Scientist: The target is a cyclophilin-like domain-containing protein from Pseudomonadota, with this sequence: MKINVIANGKTLSATISNGTSAQDFYKMLPLELELSDYAGEEKISYLPRKLDVSQEPSGVSASIGDINYYAPWGNLAIFYKPHEKSRGLVHLGKFDGDFSAILSGEKIKVRLEKAE

The starting design is a 74-residue minibinder: QRITLDEYAERALRKFVERAKGAKKSEHRDIATDVVEELEARYGDQFSFAEFQQAFRLIAGDYPALMAYVKAHQ

Co-folded model of the target and the binder:
């Protein structure tokens, strides 16, 4: 399943994985979020509700372009640096290509929507 | 005794500083989670999910301020 991420007038493409948490996230779309920088490694925004993570592994590592969820805090986490395995991270999807538009500044408003 | 959301966040931050000493940067978020889970066990009936998210913002959403606080208290 594909989504569009719209930032600064650019439409970016991402692919949502088959996991139950990723499907739960997909059901929430569309969303308008403000992404903030975390630790110089990721962009985060809190989701309006928690995702169901009951079927997910106990943590994952992150690669550049991963769209993850940090379950304990309930936030979306988009990585632009790699990260060691964290027991709270859940994989939701990945950008299909260049996603540099979301890295502009410390805060950026984005819209996430299902691709048609 | 009930506590304010600000007092809850401050207790979480102080406990984080104590436990983050000597930890890798990559461990800090999980440590913060452990601290908040301990406080949630004590105070969880007092706060909604949205209020817990707000308390986490002192730890997650303003990382430079958090790290400045940690540095000042090591």
């Amino acid at each position: 399943m594909k989504i569009n991420v719209i930032a600064n007038g650019k439409t970016l493409s991402a692919t949502i994985s088959n996991g139950t948490s990723a499907q739960d996230f997909y059901k929430m779309l569309p969303l308008e979020l403000e992404l903030s920088d975390y630790a110089g490694e990721e962009k985060i925004s809190y989701l309006p509700r928690k995702l169901d993570v009951s079927q997910e592994p106990s943590g994952v590592s992150a690669s550049i372009g991963d769209i993850n969820y940090y379950a304990p805090w309930g936030n979306l986490a988009i990585f632009y640096k790699p990260h060691e395995k964290s027991r709270g991270l859940v994989h939701l999807g990945k950008f299909d290509g260049d996603f540099s538009a979301i890295l502009s500044g410390e805060k950026i408003k984005v819209r996430l929507e299902k691709a048609e | 005794q009930r506590i304010t959301l600000d007092e809850y966040a401050e207790r979480a931050l102080r406990k984080f500083v104590e436990r983050a000493k000597g930890a890798k940067k990559s461990e800090h978020r999980d440590i913060a989670t452990d601290v908040v889970e301990e406080l949630e066990a004590r105070y969880g009936d007092q706060f909604s999910f949205a209020e817990f998210q707000q308390a986490f913002r002192l730890i997650a959403g303003d990382y430079p301020a958090l790290m400045a606080y940690v540095k000042a208290h090591q």

Where do they meet?

Colleague: On a patch of target strands and loops, with aromatic residues such as Tyr38, Tyr46, Tyr70 and Trp73 and charged ones such as Glu41, Glu42 and Arg87. The binder covers it with its second and third helices. Every structure and outcome here is a computer prediction, not a measurement.

Scientist: Does Val36→Thr, in the binder's second helix, improve recognition of the target?

Colleague: Yes, predicted recognition improves. Valine has no steady contact with the target, whereas threonine lies against the target's Pro72 and Trp73 and hydrogen-bonds to Trp73. Although the binder's Thr33 loses its own bond to Trp73, a similar-sized side chain with a hydroxyl seems to suit this spot. The variant becomes the running best.

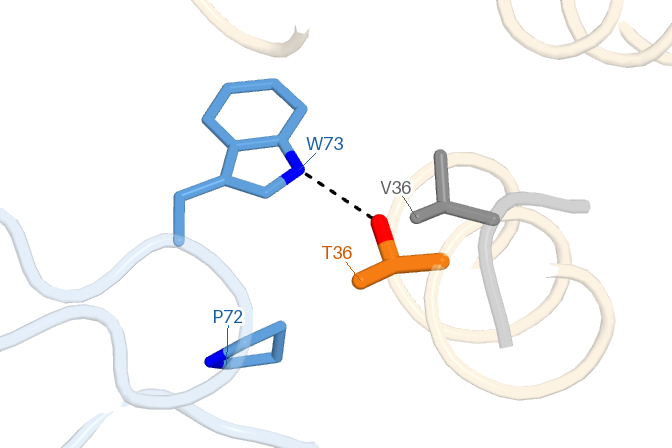
Val36→Thr beside the target's Pro72 and Trp73, with the old side chain gray, the new one orange and target residues blue. Throughout, dashed lines are the polar contacts of just the one model drawn; only those that persist from model to model count as bonds in the text.

Scientist: Is Ala60→Gly, in the third helix, a stronger binder than the running best?

Colleague: No, it is predicted to be equivalent. Alanine rests on the target's Tyr38 and Trp73, while glycine only grazes those two and Tyr46. The methyl group apparently adds little, and alanine stays.

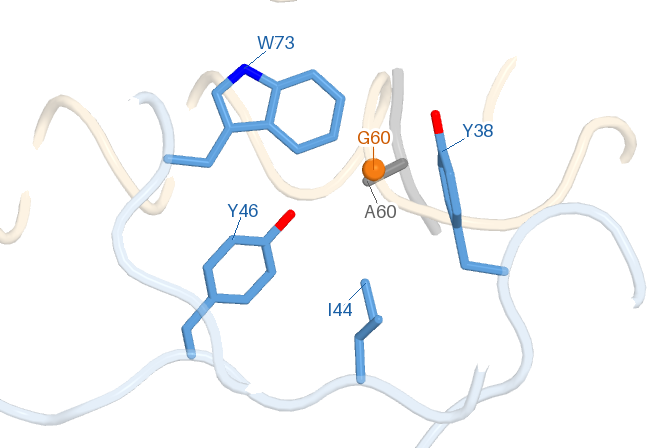
Ala60→Gly with the target's Tyr38, Ile44, Tyr46 and Trp73.

Scientist: Is Lys25→Tyr/Arg29→Glu, both in the second helix, a weaker or stronger partner?

Colleague: Far weaker, the prediction says. Lys25 forms a salt bridge with the target's Glu41 and touches Ala39. Arg29 pairs with the target's Glu42 and lies against Tyr70, His83, Ser86 and Leu89. The variant cannot be placed on the target with confidence, so its contacts are unknown. Removing two positive charges and adding a negative one near two glutamates is a likely cause, but the edits can't be judged separately. Both are dropped.

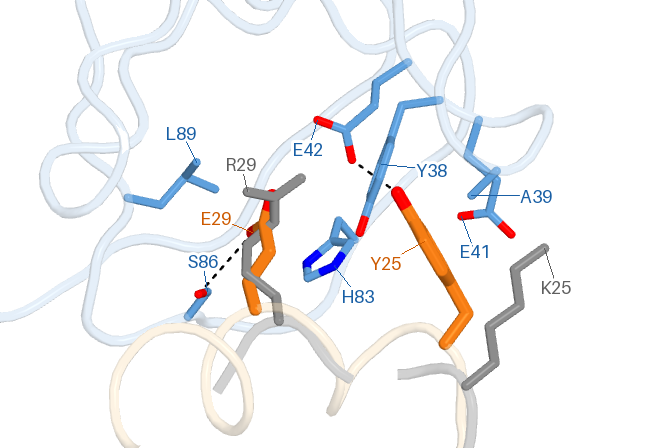
Lys25→Tyr/Arg29→Glu with the target's Tyr38, Ala39, Glu41, Glu42, His83, Ser86 and Leu89.

Scientist: Does Phe56→Tyr, in the third helix, disrupt association with the target?

Colleague: No, modelled association is promoted. Phenylalanine sits against the target's Tyr46 and Trp73, and tyrosine keeps only the Trp73 contact, so the contacts don't explain the gain. Tyr56 joins the running best.

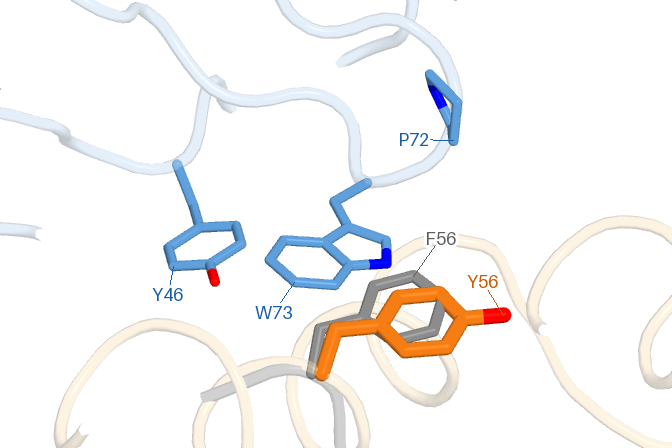
Phe56→Tyr with the target's Tyr46, Pro72 and Trp73.

Scientist: How does Asp30→Glu, in the second helix, alter the interaction?

Colleague: It leaves the predicted interaction about the same. Aspartate hydrogen-bonds to the target's Ser86 and holds Arg87 through a salt bridge, packing and hydrogen bonds. Glutamate loses the Ser86 bond but keeps most of the hold on Arg87, which also picks up a salt bridge from the binder's Glu37. Either acid seems able to serve, and Asp30 stays.

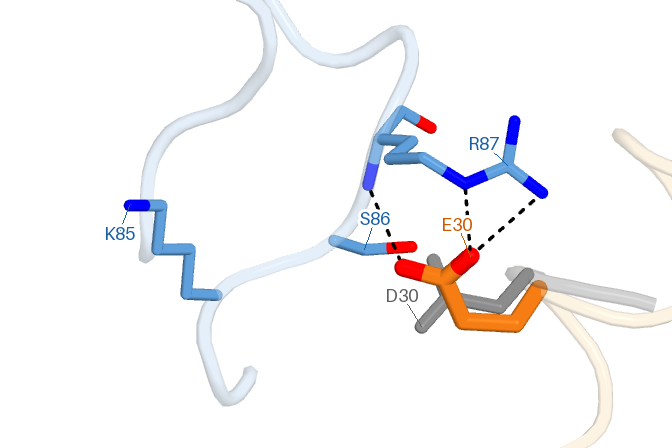
Asp30→Glu with the target's Lys85, Ser86 and Arg87.

Scientist: In deciding what to keep, should we expect Ala32→Leu/Phe52→Leu to bind worse than the running best?

Colleague: No, it is expected to bind better. In the second helix, Ala32 touches only the target's Trp73, while leucine reaches Tyr70 as well. Position 52, in the third helix, has no steady target contact before or after. Elsewhere, the binder's Tyr56 gains packing and a backbone hydrogen bond with the target's Tyr46, and its Arg29 loses a backbone bond to the target's Tyr70. Filling the space between two rings is a plausible benefit, but neither edit can be credited alone. Both are carried forward.

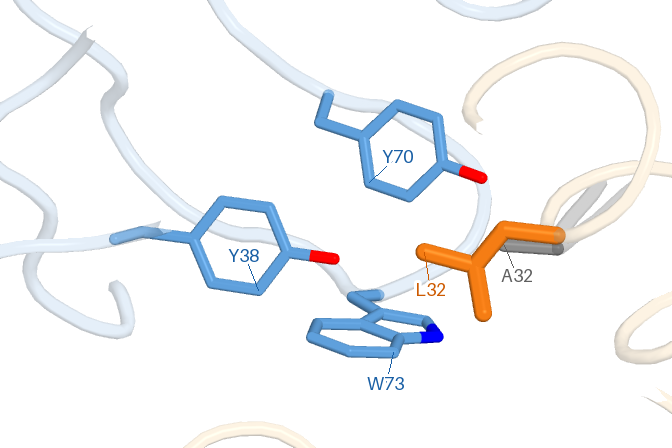
Ala32→Leu with the target's Tyr38, Tyr70 and Trp73.

Scientist: Does Ser26→Ala, in the second helix, confer improved recognition?

Colleague: No, computed recognition is unaffected. Both residues rest against the target's Glu84, so the hydroxyl appears dispensable. Serine is retained.

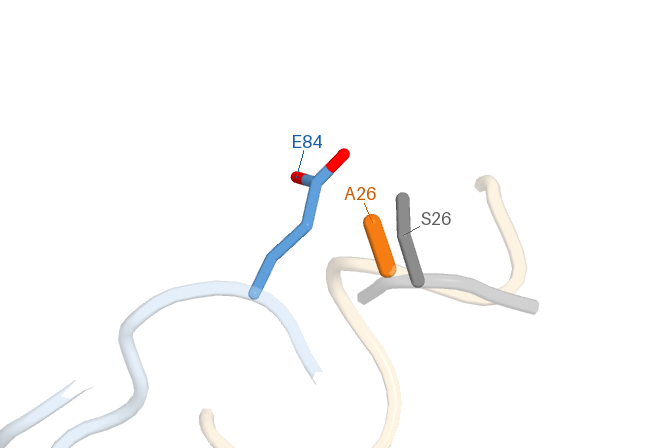
Ser26→Ala beside the target's Glu84.

Scientist: Is the Asp30→Ala variant a stronger binder than the running best?

Colleague: No, it is predicted to be far weaker. Aspartate touches the target's Ser86 and grips Arg87 with a salt bridge and hydrogen bonds, whereas alanine merely brushes Ser86. The binder's Tyr56 also loses its backbone bond to the target's Tyr46. Since glutamate is tolerated here, the likely requirement is an acid that can pair with Arg87. Asp30 stays.

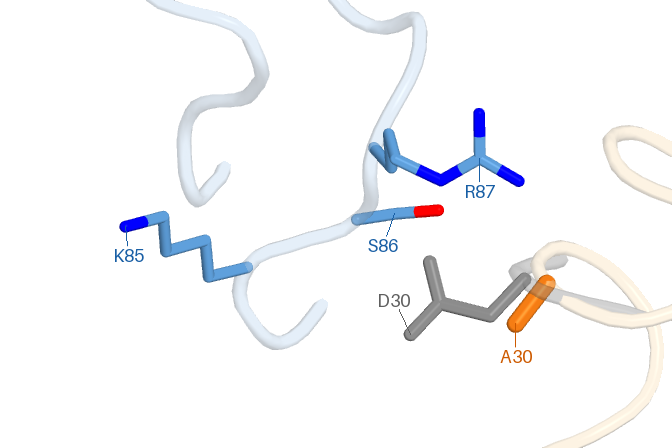
Asp30→Ala with the target's Lys85, Ser86 and Arg87.

Scientist: Is Tyr56→Trp/Ala60→Thr a weaker or stronger partner for the target?

Colleague: Weaker, it appears from the model. Tryptophan still lies on the target's Tyr46 and Trp73 but lacks tyrosine's backbone bond to Tyr46. Threonine keeps the contact with the target's Trp73 and trades alanine's contact with Tyr38 for a hydrogen bond to Tyr46. The binder's Ile59 also comes away from the target's Trp73. Two larger side chains may crowd this part of the third helix, though either could be responsible. Neither is kept.

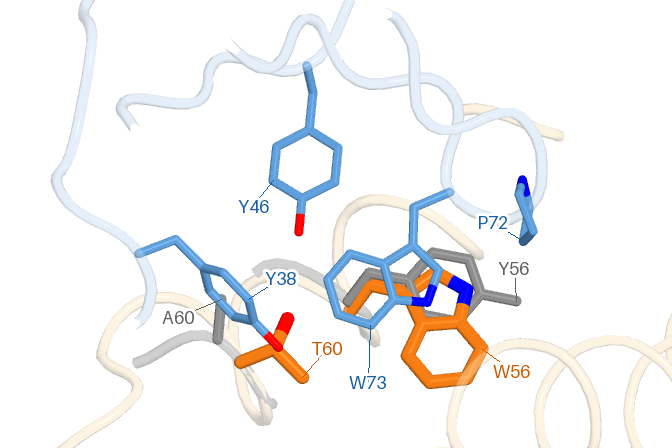
Tyr56→Trp/Ala60→Thr with the target's Tyr38, Tyr46, Pro72 and Trp73.

Scientist: Does Phe49→Trp, in the third helix, disrupt the binder's association with the target?

Colleague: No, association is predicted to improve. Phenylalanine lies against the target's Arg49, Lys50 and Gly74. Tryptophan gives up Arg49, keeps the other two and reaches Trp73. The binder's Gln53 also gains a hydrogen bond to the backbone of the target's Trp73. The broader ring probably covers this loop better, and the variant becomes the running best.

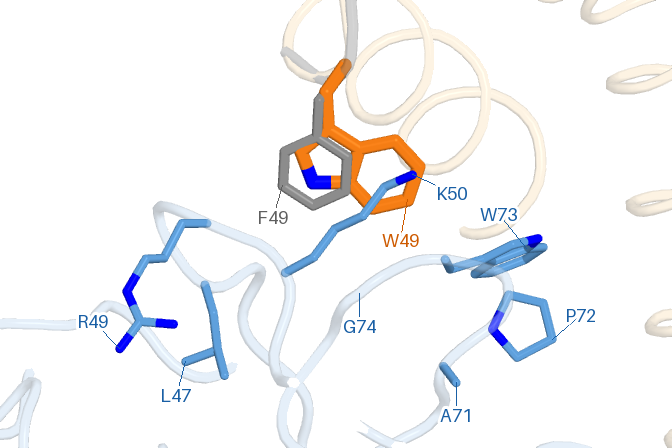
Phe49→Trp with the target's Leu47, Arg49, Lys50, Ala71, Pro72, Trp73 and Gly74.

Scientist: What does Tyr69→Glu, in the third helix, do to the interaction?

Colleague: The computed interaction is essentially unaltered. Neither residue makes steady contact with the target, which probably explains why even a new charge goes unnoticed. Tyr69 remains.

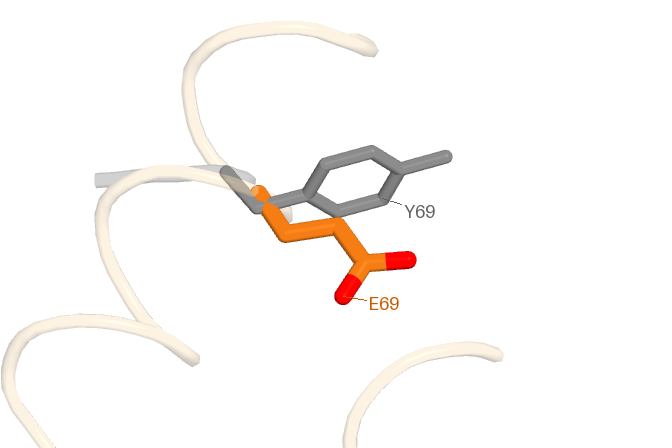
Tyr69→Glu, with no target residue close enough to be drawn.

Scientist: Should Lys24→Pro, in the loop before the second helix, bind worse than the running best?

Colleague: No, it is expected to bind about the same. Neither lysine nor proline has a lasting contact with the target, and the loop seems to accept the stiffer residue. The edit is not adopted.

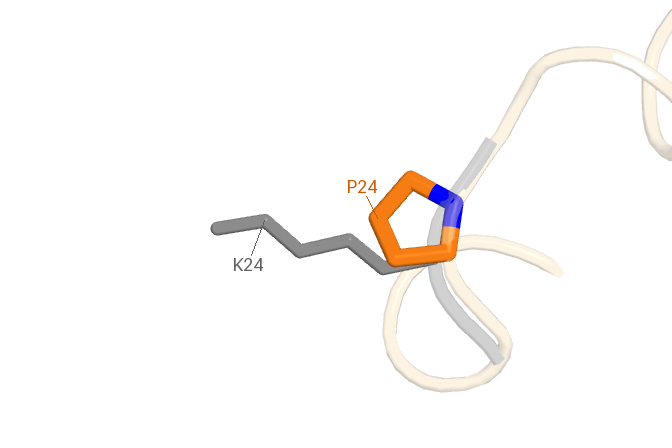
Lys24→Pro, with no target residue near enough to be drawn.

Scientist: Does Ile59→Ser, in the third helix, improve recognition of the target?

Colleague: No, predicted recognition worsens. Isoleucine leans on the target's Trp73, while serine makes no steady contact. The second helix changes its contacts too: Asp30 loses its salt bridge to the target's Arg87 and Leu32 leaves the target's Tyr70, though Lys25 gains contact with the target's Ala39. A sizeable hydrophobic side chain here may both cover Trp73 and help seat the helices. Ile59 stays.

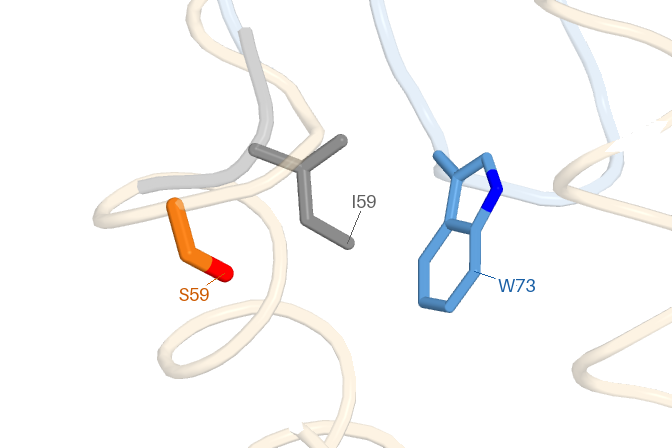
Ile59→Ser beside the target's Trp73.

Scientist: Is Leu32→Tyr/Ile59→Glu a stronger binder than the running best?

Colleague: No, far weaker in the prediction. Tyrosine keeps leucine's contact with the target's Trp73 but loses Tyr70, and glutamate gives up isoleucine's contact with Trp73. The binder's Lys25 loses its salt bridge to the target's Glu41, and its Arg29 leaves the target's His83 and Ser86. The result fits the cost of serine at 59, but each edit's share is unknown. Both are dropped.

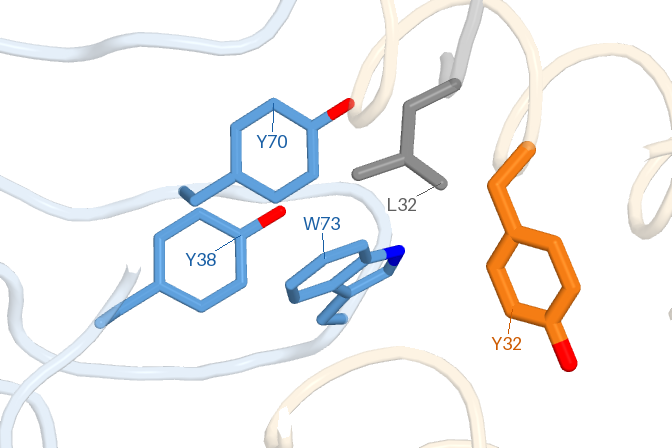
Leu32→Tyr with the target's Tyr38, Tyr70 and Trp73.

Scientist: Is Leu32→Phe, on its own, a weaker or stronger partner?

Colleague: Weaker, as modelled. Like tyrosine, phenylalanine touches the target's Trp73 but not Tyr70, and the binder's Tyr56 stops packing on the target's Tyr46. New hydrogen bonds from the binder's Lys25, Arg29 and Asp30 don't make up the difference. A rigid ring seems to fit between Tyr70 and Trp73 less well than leucine, which is retained.

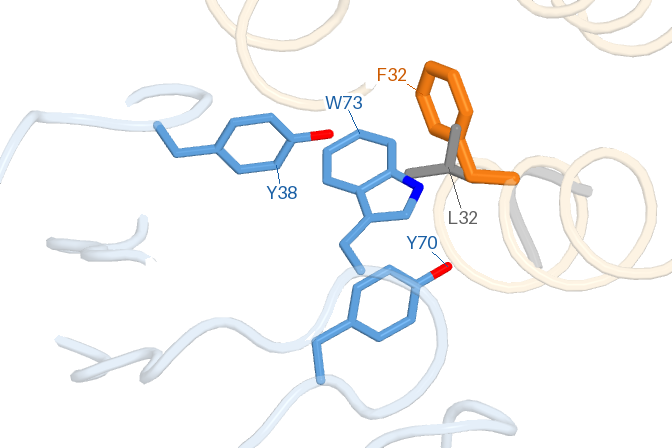
Leu32→Phe with the target's Tyr38, Tyr70 and Trp73.

Scientist: Does Ser26→Ala disrupt association now that the binder carries Trp49?

Colleague: No, predicted association is again unaffected. Here serine and alanine both only graze the target's Glu84, so there seems little to gain or lose. Ser26 stays.

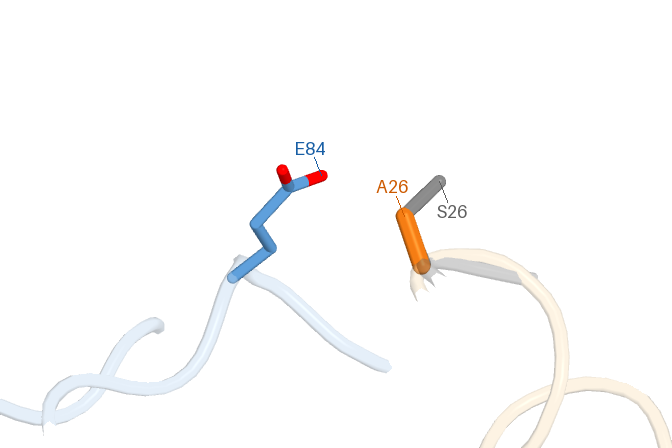
Ser26→Ala next to the target's Glu84.

Scientist: Which design is best overall?

Colleague: The one carrying Ala32→Leu/Val36→Thr/Phe49→Trp/Phe52→Leu/Phe56→Tyr. It is predicted to bind far better than the start, with a confidently modelled interface. Its sequence is: QRITLDEYAERALRKFVERAKGAKKSEHRDILTDVTEELEARYGDQFSWAELQQAYRLIAGDYPALMAYVKAHQ

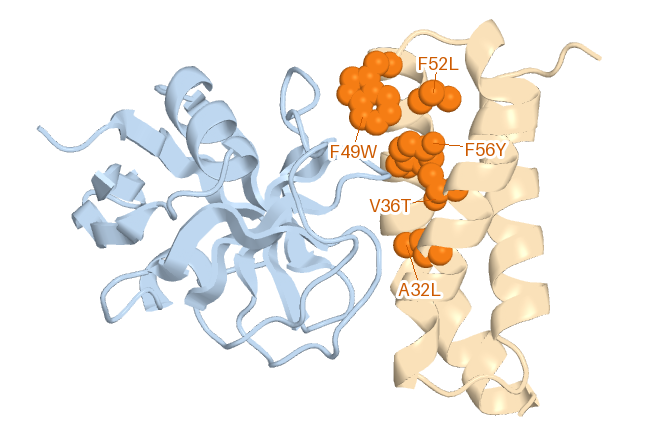
The final complex, with the target pale blue, the binder pale orange and the side chains that differ from the start as orange spheres.

Scientist: What does this target want from a binder?

Colleague: The predictions favor surrounding the target's Trp73 with well-fitted side chains. On the binder, that means leucine at 32, which also reaches the target's Tyr70, threonine at 36 for packing and a hydrogen bond, tryptophan at 49, tyrosine at 56 and hydrophobic isoleucine at 59. The binder's Thr33 and Gln53 add hydrogen bonds nearby.

They also favor matched charges around that patch: an acid at binder position 30 for the target's Arg87, and Lys25 and Arg29, tested only together, for the target's Glu41 and Glu42. Binder positions 24, 26 and 69 tolerate the changes tried, and 60 accepts alanine or glycine. The predictions argue against stripping the paired charges, putting an aromatic ring at 32, making 59 polar, or enlarging 56 and 60 together.